# Minibinder substitutions against a DUF5615 protein

The target is a DUF5615 domain-containing protein from Planctomycetes bacterium RBG_16_59_8.

Target sequence: MKVKYLLDEQISPGVAEILARSGIDTIAVARSPYAGFDDRSLLSAAVAEGRLLVTYNIDDFTQLFGDCLKEGRPMAGIVFVDVRTIPTSDIRGLAGSLRTLAEKVARGETNPSYGVFLTKKT

Starting binder: MKKDIEDMTYDELIDEINKAKAELMEKSPKRSDIAMKYMRKLVKVIQGYTEEDEEKHKEELKEILRELEELLQ

In silico complex, binder last:
Amino acid sequence: MKVKYLLDEQISPGVAEILARSGIDTIAVARSPYAGFDDRSLLSAAVAEGRLLVTYNIDDFTQLFGDCLKEGRPMAGIVFVDVRTIPTSDIRGLAGSLRTLAEKVARGETNPSYGVFLTKKT
Amino acid sequence: MKKDIEDMTYDELIDEINKAKAELMEKSPKRSDIAMKYMRKLVKVIQGYTEEDEEKHKEELKEILRELEELLQ
Repeated sequence: MKVKYLLDEQISPGVAEILARSGIDTIAVARSPYAGFDDRSLLSAAVAEGRLLVTYNIDDFTQLFGDCLKEGRPMAGIVFVDVRTIPTSDIRGLAGSLRTLAEKVARGETNPSYGVFLTKKT
Repeated sequence: MKKDIEDMTYDELIDEINKAKAELMEKSPKRSDIAMKYMRKLVKVIQGYTEEDEEKHKEELKEILRELEELLQ
């Protein structure tokens, strides 16, 4: 399975540029038609495009994920990033960790479908 | 070969919890409320993480992982 990403609006498009150089299909919301979408609309867009939604907004998206499960709605995988693990300013660090996650998924070493908390690339 | 929980780093514990939670959701779709319980517990640990108290946070992650693995047996 090849991972594709949708980066929530507060994530720099620079992350998408780095991932694209590694051959990972990535959309940055901030430079896309999805700019300004609310959380539910972003999750729906991720589902429609088969993308993992990457977000620092753990509380809101955890609640939304739980709501979607109760409603039996289709779910995108969500990649949760804690700002204390990878600061929003660390563009290279975030890109590196997302590349490592994509590699783990491609090798069958992890399943991102039910929400994953991103770790550092080591 | 599985690494002993007691020897895992903080990041390794999070990785194993990610895997165990996903496996629980796949094998037992009717137990999604239980999987959400552990997701919320994991969120609480991660958001409260400090390097000063890393060992306390690792023990919380170990407890989560042990409970998830017991549920998967």

All structures and binding effects here are computed estimates, and it would take experiments to confirm them.

## 1. Lys19→His/Ala22→Met

Lys19→His/Ala22→Met, in the binder's first helix, is predicted to be harmful relative to the starting design. Originally, Lys19 only grazes target Glu109, and Ala22 sits just within reach of target Asn111 and Tyr114. Methionine may be too bulky for that space, but the mutant cannot be placed reliably on the target, so its contacts are unknown.

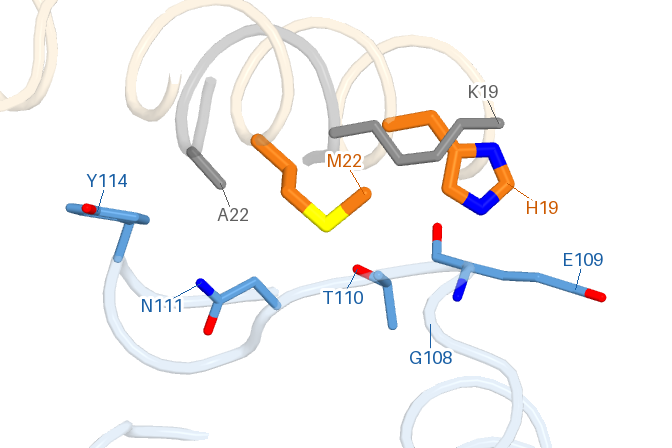
Lys19→His/Ala22→Met near target Glu109, Asn111 and Tyr114, with old side chains in gray, new ones in orange and target residues in blue. Here and below, any dashes link polar atoms that lie close in one sampled model; the text goes by what most predictions agree on, which may be fewer bonds.

## 2. Met36→Phe/Met39→Gly

In the second helix, Met36→Phe/Met39→Gly is computed to be strongly unfavorable. The starting methionines lie against a target helix, Met36 on Phe65, Gly66 and Leu69, and Met39 on Thr62 and Phe65. Met39 also reaches target Phe117. No dependable binding arrangement emerges for the mutant. Glycine removes a hydrophobic side chain and tends to destabilize helices, while rigid phenylalanine may fit less easily than methionine.

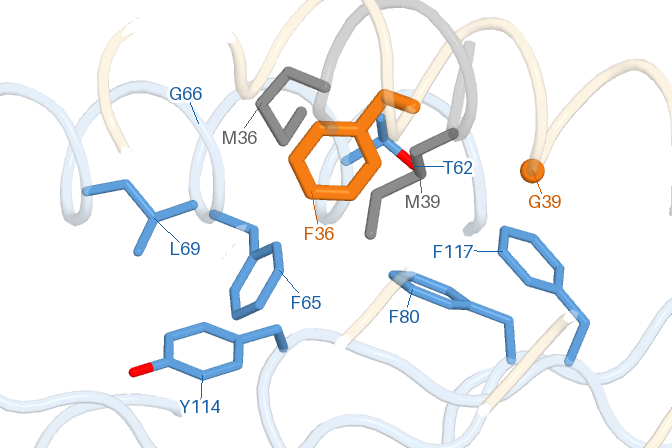
Met36→Phe/Met39→Gly beside target Thr62, Phe65, Leu69 and Phe117.

## 3. Asp11→Leu/Glu26→Lys

Asp11→Leu/Glu26→Lys is expected to reduce affinity sharply. In the starting binder, Asp11 rests against target Thr119, while Glu26 hydrogen-bonds to target Asn111 and leans on Tyr114. Replacing these acidic residues could disturb both ends of the first helix, although the mutant's position is too uncertain to show how.

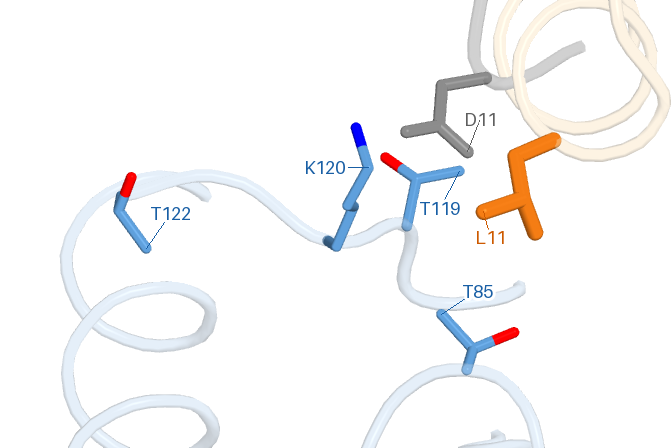
Asp11→Leu near target Thr119 and Lys120.

## 4. Arg40→Gln/Ile46→Asn

With Arg40→Gln/Ile46→Asn, the modelled interface deteriorates. Binder position 40 only brushes target Thr62 in either form. Ile46 packs against target Asp82 and Phe117, whereas Asn46 keeps the Phe117 contact and hydrogen-bonds to Asp82 and, through its backbone, to target Arg84. Meanwhile, binder Asn18 loses its hydrogen bond to the Phe117 backbone. The new polar contacts may not repay that loss and the removal of a hydrophobic side chain.

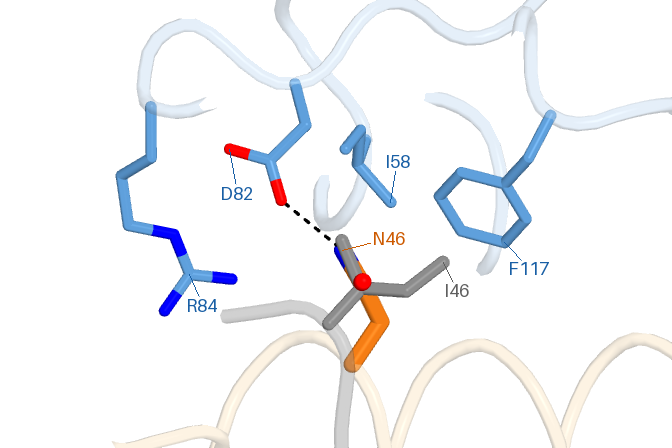
Ile46→Asn among target Ile58, Asp82, Arg84 and Phe117.

## 5. Asn18→Phe/Ile46→Thr

The Asn18→Phe/Ile46→Thr pair is predicted to be very harmful. Binder Asn18 originally lies on target Val116 and Phe117 and hydrogen-bonds to the latter's backbone, which a phenylalanine side chain cannot do. Threonine also offers target Phe117 less hydrophobic surface than Ile46 does. Either could matter, but there is no trustworthy model of the mutant complex to check.

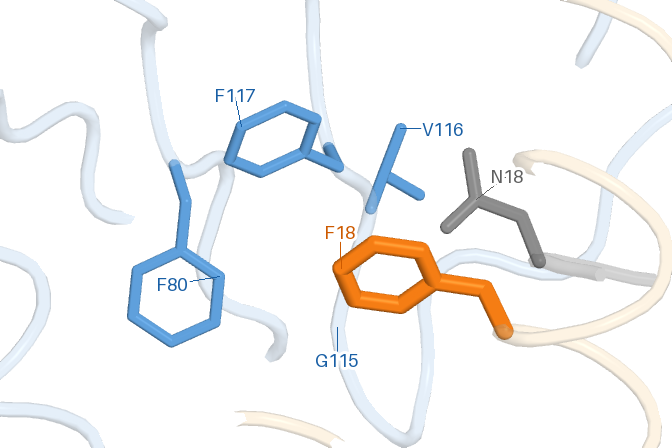
Asn18→Phe facing target Gly115, Val116 and Phe117.

## 6. Met25→Phe/Gln47→Lys

With Met25→Phe/Gln47→Lys, the modelled interface improves greatly, and this mutant becomes the best design so far. Phe25 keeps methionine's contacts with target Leu69 and Tyr114 and also reaches Phe65. Lys47 turns a hydrogen bond with target Asp59 into a salt bridge, and its backbone hydrogen-bonds to target Arg84. Nearby, binder Met39 trades target Thr62 for Phe80, and binder Val43 picks up Thr62.

An aromatic ring plausibly fills the hydrophobic patch more fully, and a positive charge complements the aspartate. Both substitutions are carried forward, with their separate contributions unknown.

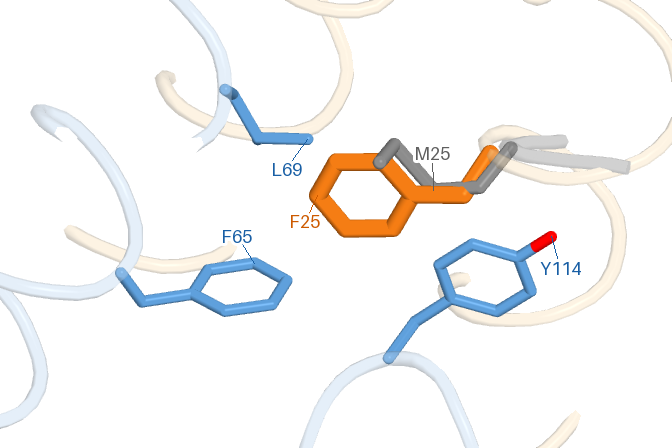
Met25→Phe beside target Phe65, Leu69 and Tyr114.

## 7. Asp11→Asn/Leu24→Phe

Added to the best design so far, Asp11→Asn/Leu24→Phe is computed to be highly unfavorable. Asn11 stays against target Thr119 and adds a hydrogen bond to the backbone of target Lys120. Binder position 24 has no lasting contact before or after, and binder Ser32 gains one with target Leu69. These contacts do not explain the result.

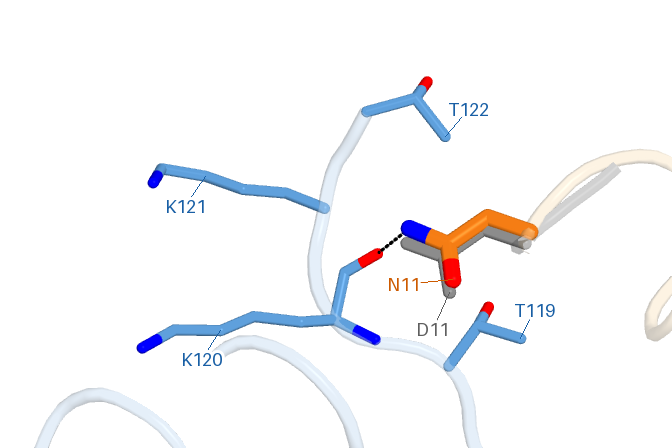
Asp11→Asn near target Thr119, Lys120 and Lys121.

## 8. Asp11→Asn/Ser32→Val

Asp11→Asn/Ser32→Val is expected to reduce affinity. Asn11 again bonds to the backbone of target Lys120, and Val32 meets target Leu69, which serine did not steadily touch. However, binder Met36 loses Leu69, binder Asp15 loses its hydrogen bond to target Thr119, and binder Asn18 no longer packs against target Phe117. The added contacts seem to come at the expense of existing ones.

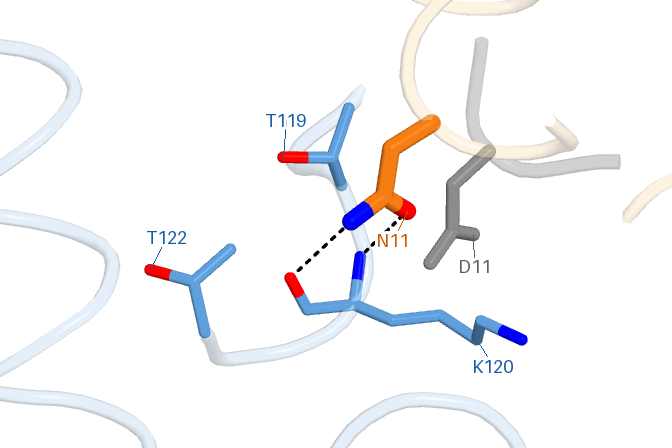
Asp11→Asn with target Thr119, Lys120 and Thr122.

## 9. Glu26→Pro/Arg40→Asn

Glu26→Pro/Arg40→Asn makes the modelled interface deteriorate severely. Pro26 still touches target Tyr114 but lacks glutamate's hydrogen bond to target Asn111, while binder position 40 remains peripheral. Proline has no backbone amide hydrogen and may distort the first helix. That would fit the other losses along it, including binder Phe25's contact with target Leu69 and binder Asp15's bond to target Thr119.

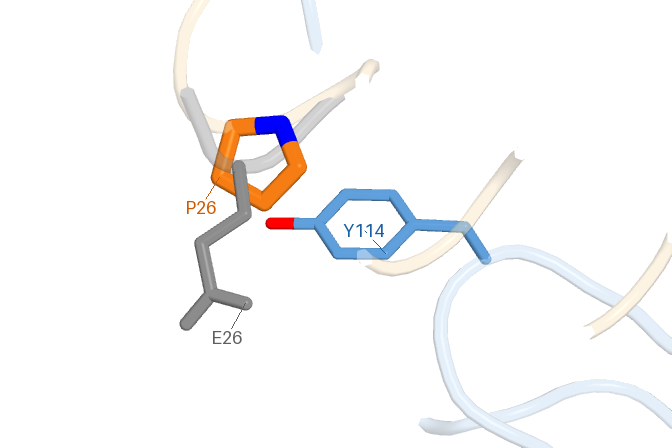
Glu26→Pro beside target Tyr114, with the old binder superimposed on the new pose.

## 10. Phe25→Ile/Arg40→Lys

Phe25→Ile/Arg40→Lys is predicted to be very harmful. Ile25 retains target Leu69 and Tyr114 but misses Phe65, and Lys40 gives up arginine's faint contacts with target Thr62 and Gly66. Other contacts rearrange, and binder Asp15 again loses its bond to target Thr119. A shorter, branched side chain probably cannot replace the ring at position 25, though its effect is not isolated here.

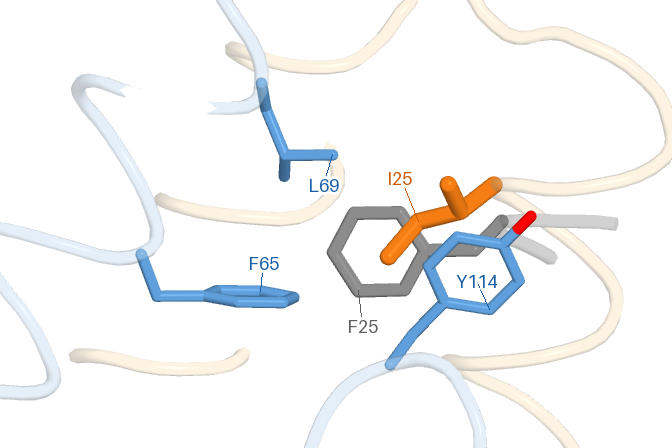
Phe25→Ile facing target Phe65, Leu69 and Tyr114.

## 11. Asp15→Glu/Leu42→Thr

Asp15→Glu/Leu42→Thr is expected to enhance affinity, and both substitutions join the best design so far. Like aspartate, Glu15 forms a salt bridge with target Lys104 and both packs against and hydrogen-bonds to target Thr119. Thr42 touches target Phe117 as leucine did, while binder Lys21 gains contact with that residue and binder Met39 loses it. Glutamate's extra reach may allow better geometry, but such similar contacts leave the cause unclear.

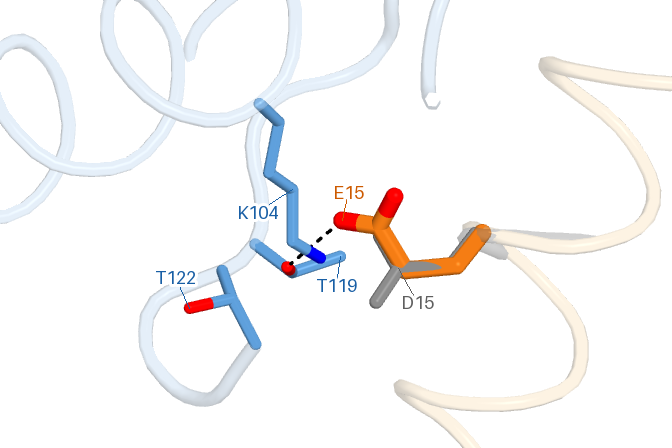
Asp15→Glu near target Lys104 and Thr119.

## 12. Lys19→Val/Lys47→Phe

Lys19→Val/Lys47→Phe is computed to be strongly unfavorable against the updated design. Binder position 19 still only skims target Glu109. Phe47 lies against target Ile58 and Asp59, but lysine's salt bridge to Asp59 and its backbone hydrogen bond to target Arg84 are gone. Nonpolar packing appears to be a poor exchange for charge pairing at this site.

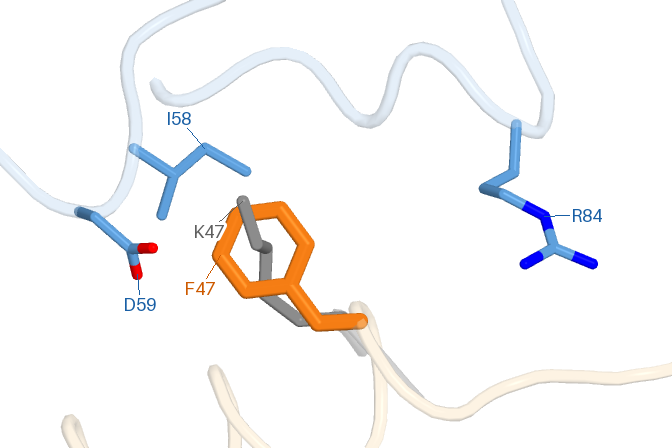
Lys47→Phe among target Ile58, Asp59 and Arg84.

## 13. Met39→Phe/Val43→Ala

In the Met39→Phe/Val43→Ala mutant, the modelled interface deteriorates. Phe39 keeps target Phe80 and adds Thr62, Gly115 and Phe117, but leaves Phe65. Ala43 retains target Phe117 and loses Ile58. Binder Asn18 and Lys21 also stop packing against Phe117. The larger ring may crowd these neighbors, while alanine may leave valine's space underfilled.

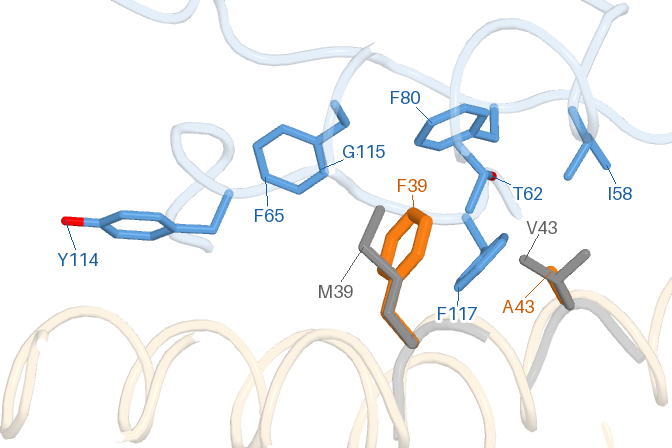
Met39→Phe/Val43→Ala with target Ile58, Phe65, Phe80 and Phe117.

## 14. Lys19→Asn/Val43→Gln

Lys19→Asn/Val43→Gln is predicted to be harmless but offers no clear gain, so it is not carried forward. Asn19 stays at the fringe, near target Glu109 and Thr110. Gln43 preserves valine's packing with target Ile58 and Phe117 and adds hydrogen bonds to target Asp59 and Thr62. The cost of stripping water from the amide may offset those bonds.

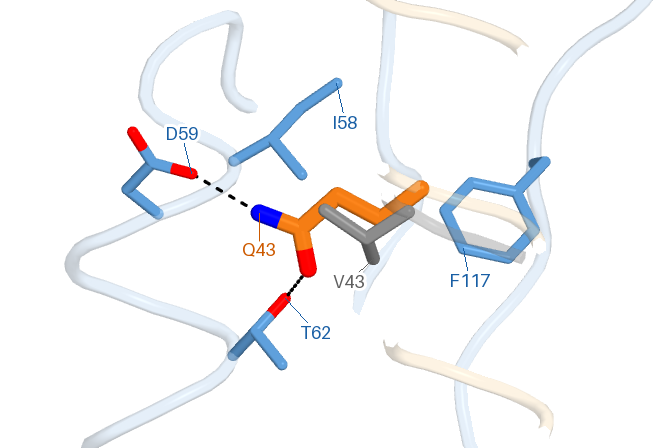
Val43→Gln beside target Ile58, Asp59, Thr62 and Phe117.

## 15. Glu15→Val/Tyr49→Leu

Glu15→Val/Tyr49→Leu is expected to reduce affinity greatly. Val15 loses the salt bridge to target Lys104 and the hydrogen bond to target Thr119, which it now scarcely reaches. In the binder's loop, Leu49 keeps tyrosine's backbone hydrogen bond to target Arg84. The missing carboxylate at position 15 is therefore the likelier cause.

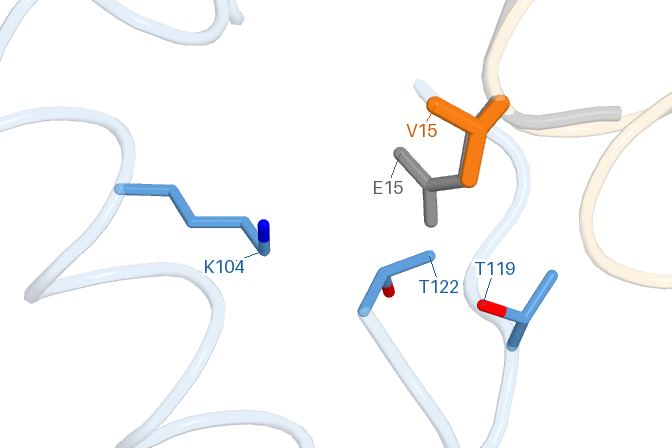
Glu15→Val facing target Lys104 and Thr119.

## 16. Asp11→Glu/Gly48→Glu

The Asp11→Glu/Gly48→Glu pair is computed to be unfavorable. Glu11 rests on target Thr119 as aspartate did, and Glu48 loses glycine's marginal contact with target Arg84. These small changes explain little. Glycine may suit the end of the second helix because it allows backbone angles that are difficult for other residues.

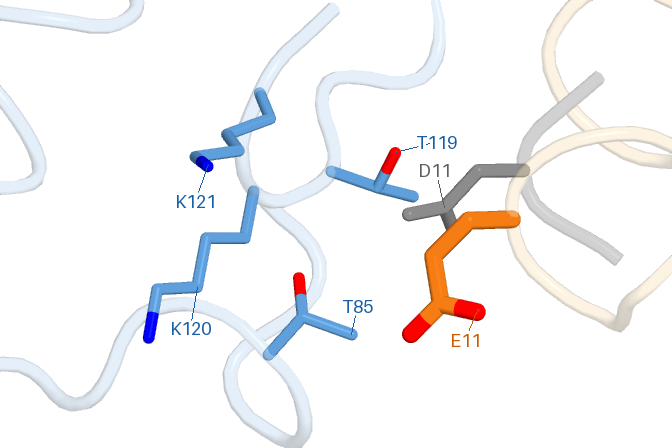
Asp11→Glu near target Thr85, Thr119 and Lys120.

## 17. Glu15→Arg/Phe25→Ile

With Glu15→Arg/Phe25→Ile, the modelled interface deteriorates sharply. Arg15 still touches target Thr119 but loses the hydrogen bond to it and the salt bridge to target Lys104, which it may now repel. Ile25 keeps target Tyr114 while losing Phe65 and Leu69, and binder Glu26 no longer bonds to target Asn111. Both the charge reversal and the reduced packing probably contribute.

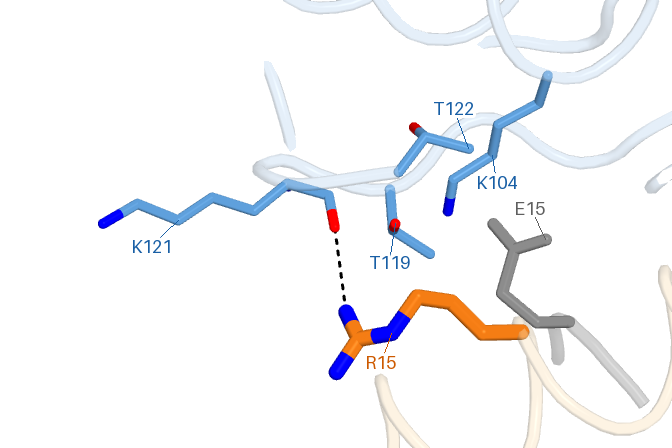
Glu15→Arg with target Lys104, Thr119 and Lys121.

## 18. Lys19→Met/Lys47→Ile

Lys19→Met/Lys47→Ile is predicted to be harmful. Met19 settles against target Glu109 and Thr110, where lysine made only glancing contact. Ile47 still touches target Asp59 and keeps the backbone hydrogen bond to target Arg84, but cannot form the salt bridge. Together with mutant 12, this suggests that the charge of binder Lys47 matters.

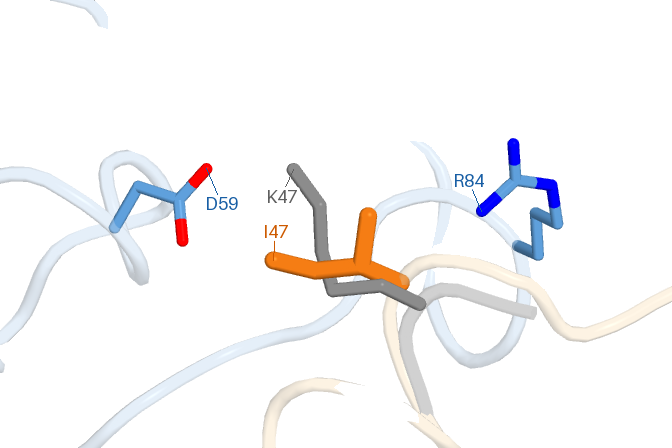
Lys47→Ile beside target Asp59 and Arg84.

## Overall best design

The best design is mutant 11, which carries Asp15→Glu/Met25→Phe/Leu42→Thr/Gln47→Lys. It is computed to be far more favorable than the starting binder, and its interface is predicted with confidence.

Final binder: MKKDIEDMTYDELIEEINKAKAELFEKSPKRSDIAMKYMRKTVKVIKGYTEEDEEKHKEELKEILRELEELLQ

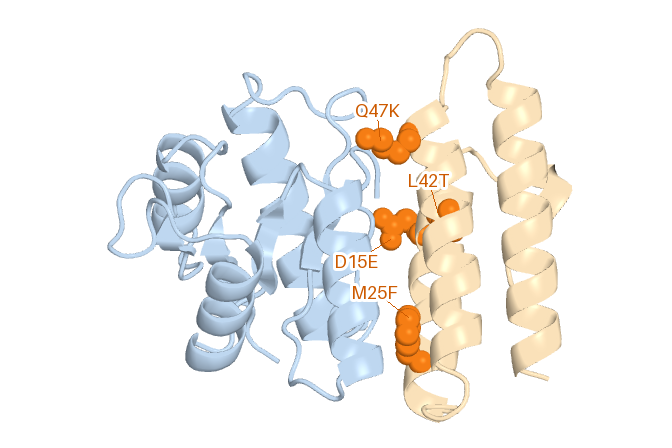
The final complex, with the target in pale blue, the binder in pale orange and side chains that differ from the start as orange spheres.

## What this target wants from a binder

The predictions favor two helices that cover the target's hydrophobic surface, flanked by complementary charges. Every mutant carries paired substitutions, so preferences at single positions are inferences.

For packing, the favored binder has an aromatic ring at position 25 against target Phe65, Leu69 and Tyr114, supported by flexible methionines at 36 and 39. Binder Ile14, Thr42, Val43 and Ile46 gather around target Phe117, and glutamine appears tolerated at 43.

For polar contacts, the predictions favor an acidic residue at binder position 15, facing target Lys104 and Thr119, and lysine at 47, facing target Asp59. Binder Asn18 and Lys21 supply hydrogen bonds to the target backbone at Tyr114, Gly115 and Phe117. Binder Glu26 bonds to target Asn111, and the binder backbone at 46, 47 and 49 engages target Arg84.

The predictions argue against removing either salt bridge, shrinking position 25 to isoleucine, placing phenylalanine at 18 or 39, and introducing proline at 26 or glycine at 39. No mutant altered at binder position 11, 19 or 40 is predicted to improve binding, and extra contacts at the rim appear less valuable than preserving the central packing and charge pairs.